Student: The target is YgiT-type zinc finger domain-containing protein, with this sequence: MRCVICGSPDIEHKEVEEEIKVGNDIVIVPAKVKVCMNCGERYYDRETMKMLEEVEDKIEKKQLKFELMGKVLKVAGGDVKIKA

The starting minibinder is: GEEAERALIKHMANIGKEKDINVEVLYILEDGKVRYLVFALENEDLVLIITVDFIERTVKIMALPNEKGKGIVKDIIERFFKKLKELQ

The two are predicted to dock like this:
Amino acid sequence: MRCVICGSPDIEHKEVEEEIKVGNDIVIVPAKVKVCMNCGERYYDRETMKMLEEVEDKIEKKQLKFELMGKVLKVAGGDVKIKA
Amino acid sequence: GEEAERALIKHMANIGKEKDINVEVLYILEDGKVRYLVFALENEDLVLIITVDFIERTVKIMALPNEKGKGIVKDIIERFFKKLKELQ
């Protein structure tokens, strides 16, 4: 199979960390997906899609236990200039 | 919708079984939502990738058939578009 985005034949099956945004939180979900090694595009099979949907539903119903990894922070007020 | 997606997947699976072609169904996400549905069909005579963009309502096709595979690819593409039209 060639990547539908960049045309590269270099697609590998890898474990990745999917990020699900829930309000001000980010939930990390490990998933095995195909990844284009040239452009990074991720390809999800039907089984993985079903698993992610189930996880999202359980998050909504507060039926999962989490390991805390860190905090999500917002820069407070005013204009913030960041030099490259 | 979701019902049409399932019907299209079943249609392509039936084609694959009929023609002895491996059919892989893959999704590409954008902002956590399905953007593209990808059908990857492959055997010794062809590689055929059909990508459906449900937002823009477009289809992209990438085909690499050998001589034997050329007529098969044409048939699959015609049947795909016929089914897609039925589901609209």

Tutor: Every structure and outcome here is a prediction, with no binding measurements behind it.

Student: What does Leu29Asp do to the binder?

Tutor: It is predicted to bind far more weakly, so the start remains the working design. Leu29, on the binder's first strand, rests against target Tyr44 and Met49. With aspartate, no reliable bound arrangement emerges, probably because a short, charged side chain is costly to bury against those nonpolar groups.

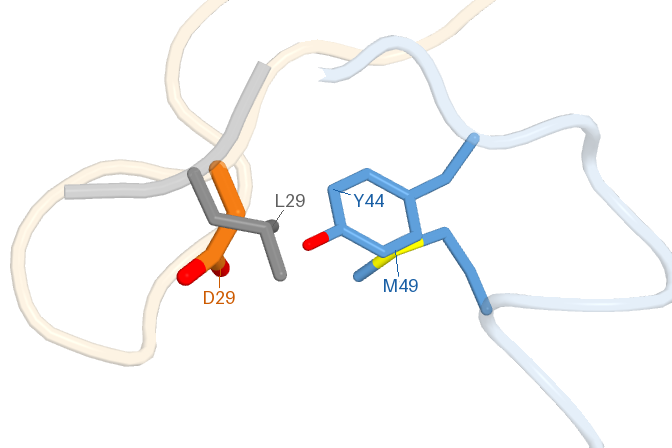
Leu29Asp is shown with the old side chain in gray, the new one in orange, and target Tyr44 and Met49 in blue. These views use one predicted model apiece and draw its polar contacts as dashes; only those that persist from model to model count as bonds in the text.

Student: What about Leu26Tyr + Leu29Asp?

Tutor: This pair is predicted to destabilize the complex greatly and is dropped. Binder Leu26 normally touches target Met1, Tyr43 and Asp45, but the variant cannot be placed with confidence. Leu29Asp alone already does that, so the tyrosine's effect is unknown.

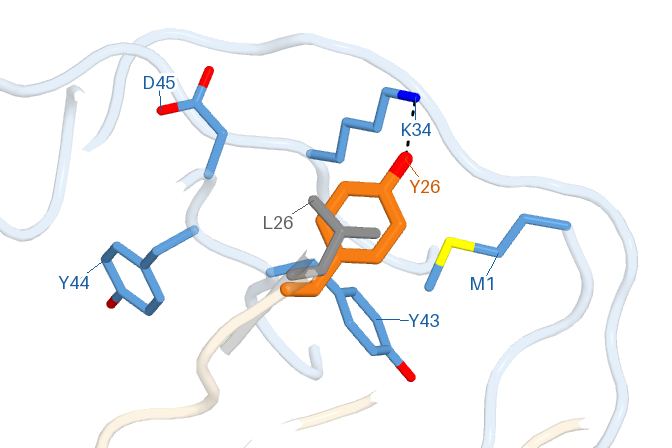
Leu26Tyr is shown near target Met1, Tyr43 and Asp45.

Student: And Val34Pro?

Tutor: It is expected to be a much weaker binder and is set aside. Val34, on the binder's second strand, only grazes target Met49, yet proline leaves no convincing complex. Proline lacks a backbone amide hydrogen and restricts backbone angles, so it may distort the binder's sheet.

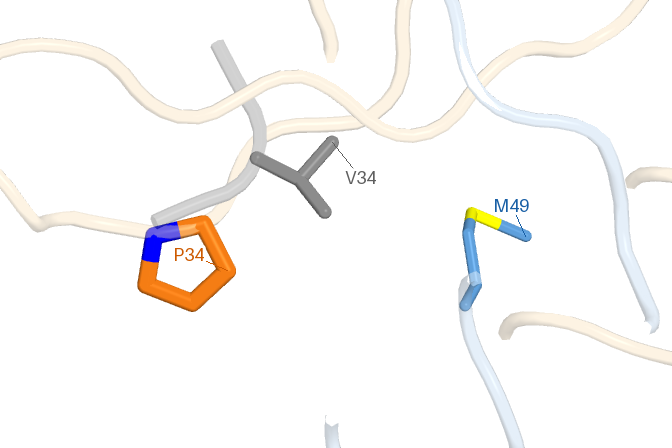
Val34Pro is shown with target Met49.

Student: How does Ile49Ala fare?

Tutor: It is predicted to bind more tightly and becomes the working design. Isoleucine on the binder's third strand lies against target Met1 and Arg2, whereas alanine just brushes target Val4. Elsewhere, binder Ile28 gains contact with target Ile5, binder Leu64 meets target Arg2, and binder Glu42 hydrogen-bonds to the backbone of target Met1. The smaller side chain may let the surrounding surfaces settle closer.

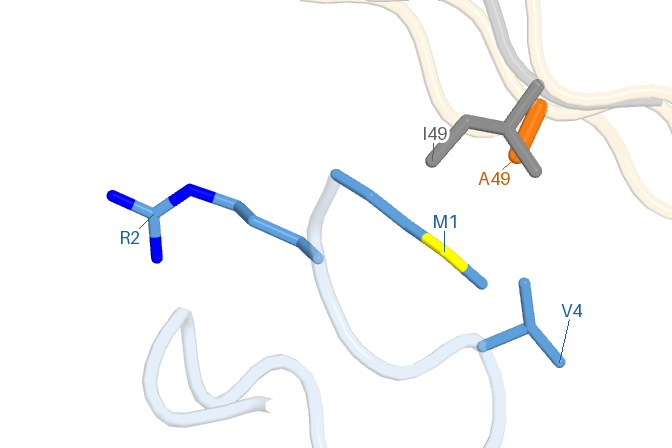
Ile49Ala is shown with target Met1, Arg2 and Val4.

Student: What happens with Lys33Arg + Val47Glu?

Tutor: The pair is predicted to improve binding, and both substitutions join Ile49Ala in the working design. Binder Val47 hardly reaches target Met1, but glutamate hydrogen-bonds to that residue's backbone, and binder Tyr36 gains contact with target Ile5. Neither lysine nor arginine at binder position 33 engages the target steadily. The new hydrogen bond is a plausible cause, though neither substitution is examined alone.

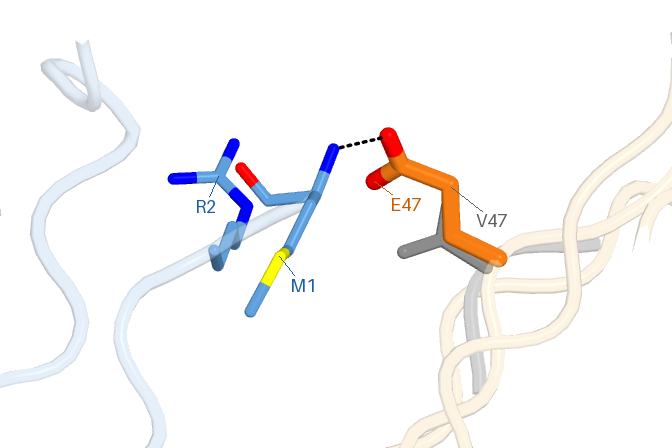
Val47Glu is shown with target Met1 and Arg2.

Student: What does Leu29Lys do?

Tutor: Predicted binding is essentially unchanged, so leucine stays. Lysine keeps the contacts with target Tyr44 and Met49 and adds a salt bridge to target Glu18. Unlike aspartate, it has a long hydrocarbon stem that can probably stand in for leucine while carrying the charge clear. The extra salt bridge brings no evident gain.

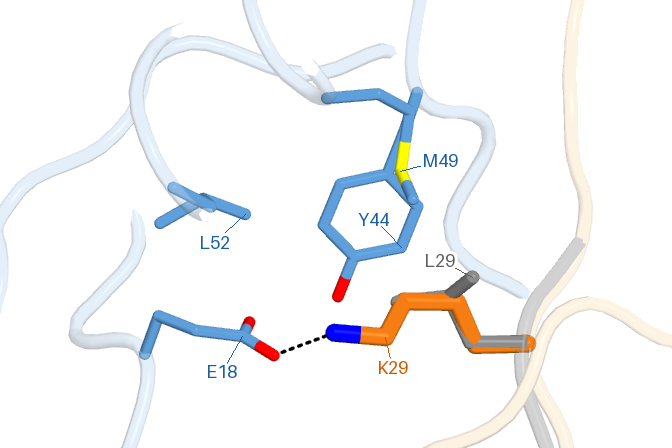
Leu29Lys is shown with target Glu18, Tyr44 and Met49.

Student: And Leu29Trp + Thr51Phe?

Tutor: This variant is predicted to bind far more weakly and is discarded. In the working design, Leu29 meets target Tyr44 and Met49, while Thr51 skims target Val4. With both enlarged, the binder has no dependable placement. Crowding is a reasonable guess, but either ring could be responsible.

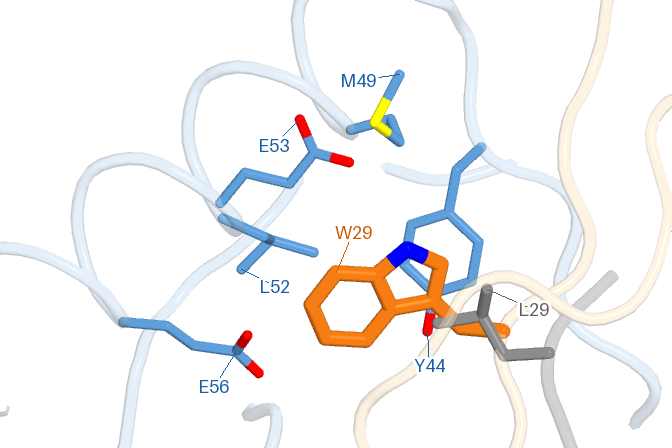
Leu29Trp is shown with target Tyr44, Met49 and Leu52.

Student: What comes of Ile9Glu + Ile28Tyr?

Tutor: Together they are predicted to impair binding severely, and neither is kept. Ile9, on the binder's first helix, leans on target Arg46, and binder Ile28 sits against target Ile5, Glu41 and Tyr43. Glutamate might seem a natural partner for arginine, but there is no trustworthy model of the new contacts, and the pair cannot separate the two effects.

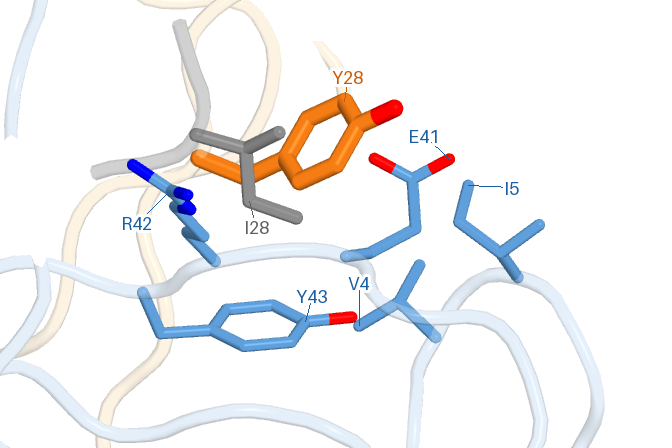
Ile28Tyr is shown with target Ile5, Glu41 and Tyr43.

Student: How about Leu29Lys + Leu64Tyr?

Tutor: It is expected to bind about as well as the working design, which stays as it is. Lysine again pairs with target Glu18 while touching target Tyr44 and Met49. Tyrosine on the binder's fourth strand contacts target Arg2, as leucine does. Binder Glu47 gains a salt bridge to that arginine, but binder Tyr27 loses its packing against target Tyr44, so gains and losses may cancel.

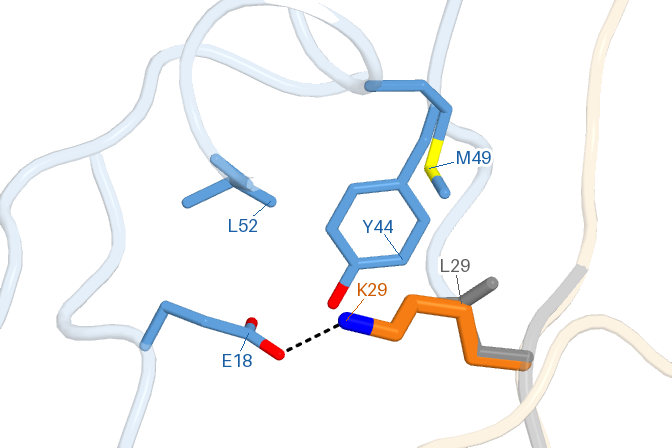
Leu29Lys is shown beside target Glu18, Tyr44, Met49 and Leu52.

Student: What is the effect of Glu24Tyr + Ala49Gly?

Tutor: The pair is predicted to destabilize the complex greatly and is not adopted. No credible bound structure results. Tyrosine cannot reproduce the salt bridge from binder Glu24 to target Lys34, while glycine removes the methyl group near target Val4 and tends to loosen strands. Either could account for the loss.

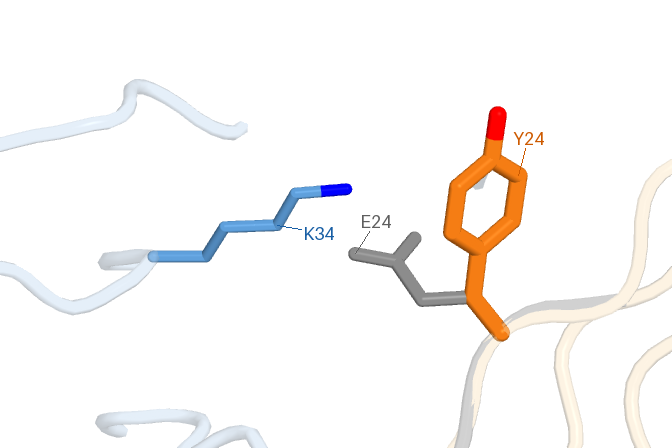
Glu24Tyr is shown near target Lys34, with the variant laid onto the earlier design's pose.

Student: And Tyr27Lys?

Tutor: It is predicted to bind more weakly, so tyrosine is retained. Binder Tyr27 makes a backbone-to-backbone hydrogen bond with target Tyr44 and nestles against target Tyr44, Arg46 and Met49. Lysine preserves only the hydrogen bond, and binder Ile9 and Val25 also lose touch with target Arg46. The ring seems to organize this patch, and a positive charge may repel the arginine.

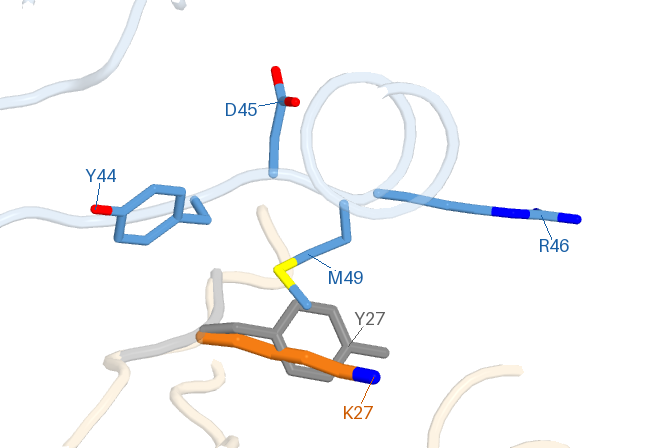
Tyr27Lys is shown with target Tyr44, Arg46 and Met49.

Student: What does Val38Ile give?

Tutor: The predicted stability of the complex is about the same, and valine stays. Val38, on the binder's second strand, touches target Val4, and isoleucine also reaches target Tyr43. Both are branched, nonpolar residues suited to strands, and there appears to be room for the added carbon without any clear reward.

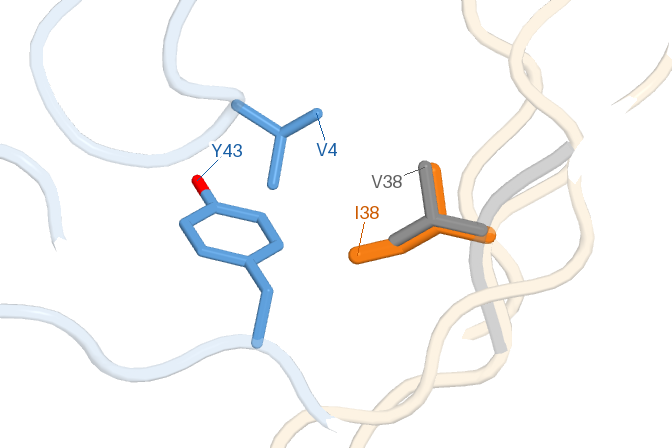
Val38Ile is shown with target Val4 and Tyr43.

Student: What about Ile28Tyr by itself?

Tutor: It is expected to be a far weaker binder and is rejected. Tyrosine still touches target Ile5, Glu41 and Tyr43, and adds a hydrogen bond to that glutamate. Binder Leu26 gains contact with target Lys34, and binder Tyr36 and Thr51 with target Val4. However, that valine loses its backbone hydrogen bond from binder Lys60 and its contact with binder Met62. The bulky ring may shift the binder's sheet, though the contacts alone don't explain so large a loss.

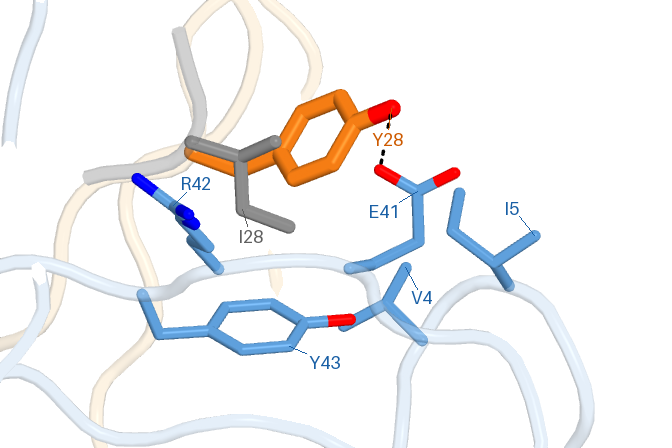
Ile28Tyr is shown among target Val4, Ile5, Glu41 and Tyr43.

Student: How does Ile28Leu + Lys60Ile compare?

Tutor: It is predicted to impair binding, leaving the working design unchanged. Leucine touches the same target residues as isoleucine, namely Ile5, Glu41 and Tyr43. Binder position 60 gives up its hydrogen bond to the backbone of target Val4 and makes no lasting contact in its place. That loss may matter, but so may leucine's different shape.

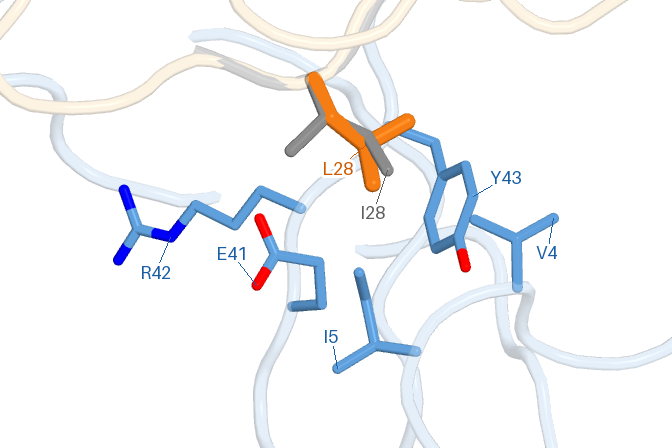
Ile28Leu is shown with target Ile5, Glu41 and Tyr43.

Student: And Glu42Asp?

Tutor: Binding is predicted to stay much the same, and glutamate remains. In the working design, Glu42 has only a glancing contact with target Met1, and the shorter aspartate has no persistent partner on the target. There is apparently little to lose here.

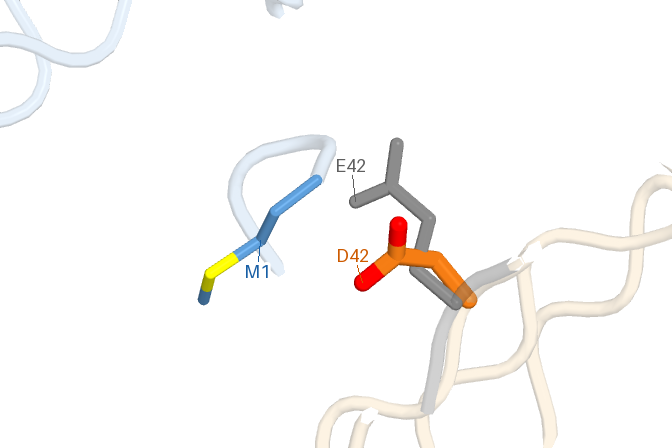
Glu42Asp is shown with target Met1.

Student: What happens with Ile28Gln + Glu47Asp?

Tutor: This variant is predicted to bind much more weakly and is not carried forward. Glutamine hydrogen-bonds to target Glu41 and still touches target Tyr43, but loses target Ile5. Aspartate keeps the bond to the backbone of target Met1. Binder Met62 moves from target Val4 to target Arg2, while binder Thr51 meets that valine. Poorer nonpolar packing at binder position 28 is a plausible cause, although the shorter acid may contribute.

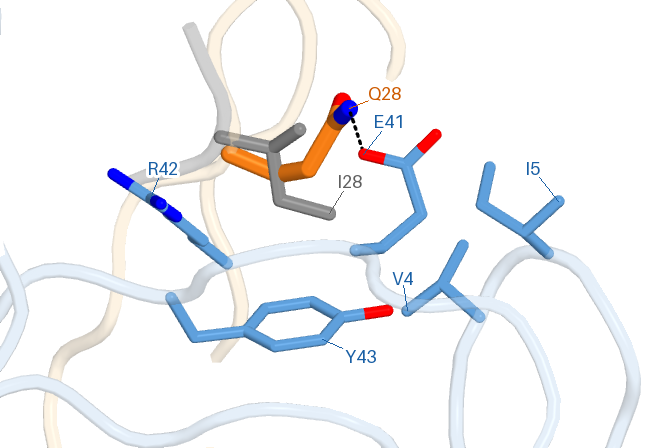
Ile28Gln is shown with target Ile5, Glu41 and Tyr43.

Student: Which design comes out best overall?

Tutor: The one carrying Lys33Arg + Val47Glu + Ile49Ala, which is predicted to bind far more tightly than the start and has a confidently modelled interface. Its sequence is: GEEAERALIKHMANIGKEKDINVEVLYILEDGRVRYLVFALENEDLELAITVDFIERTVKIMALPNEKGKGIVKDIIERFFKKLKELQ

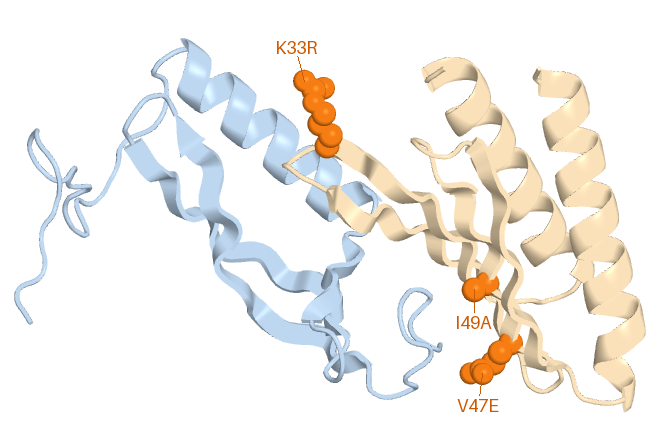
The whole final complex is shown with the target in pale blue, the binder in pale orange, and side chains that differ from the start as orange spheres.

Student: So what does this target want from a binder?

Tutor: The predictions favor a largely nonpolar first strand that hydrogen-bonds to the backbone of target Tyr44. On that strand, they prefer the aromatic Tyr27 against target Tyr44, Arg46 and Met49, and the compact, branched Ile28 against target Ile5, Glu41 and Tyr43. Binder position 29 suits a hydrocarbon stretch, from leucine or lysine. Binder Ile9, Val25 and Leu26 extend the packing, and binder Glu24 pairs with target Lys34, though their individual worth is not isolated.

Near the target's amino terminus, the predictions favor a small alanine over isoleucine at binder position 49. Around it, binder Glu47 and Lys60 offer polar groups to the target's backbone, while binder Tyr36, Val38, Met62 and Leu64 cover target Arg2, Val4 and Ile5.

In the binder, the predictions argue against aspartate at 29, proline at 34, lysine at 27 and tyrosine at 28. Glutamine at 28, glycine at 49 and large rings at 29 and 51 also warrant caution, although they appear only in paired substitutions. Overall, the predictions reward a good fit across the sheet more reliably than an extra contact at one position.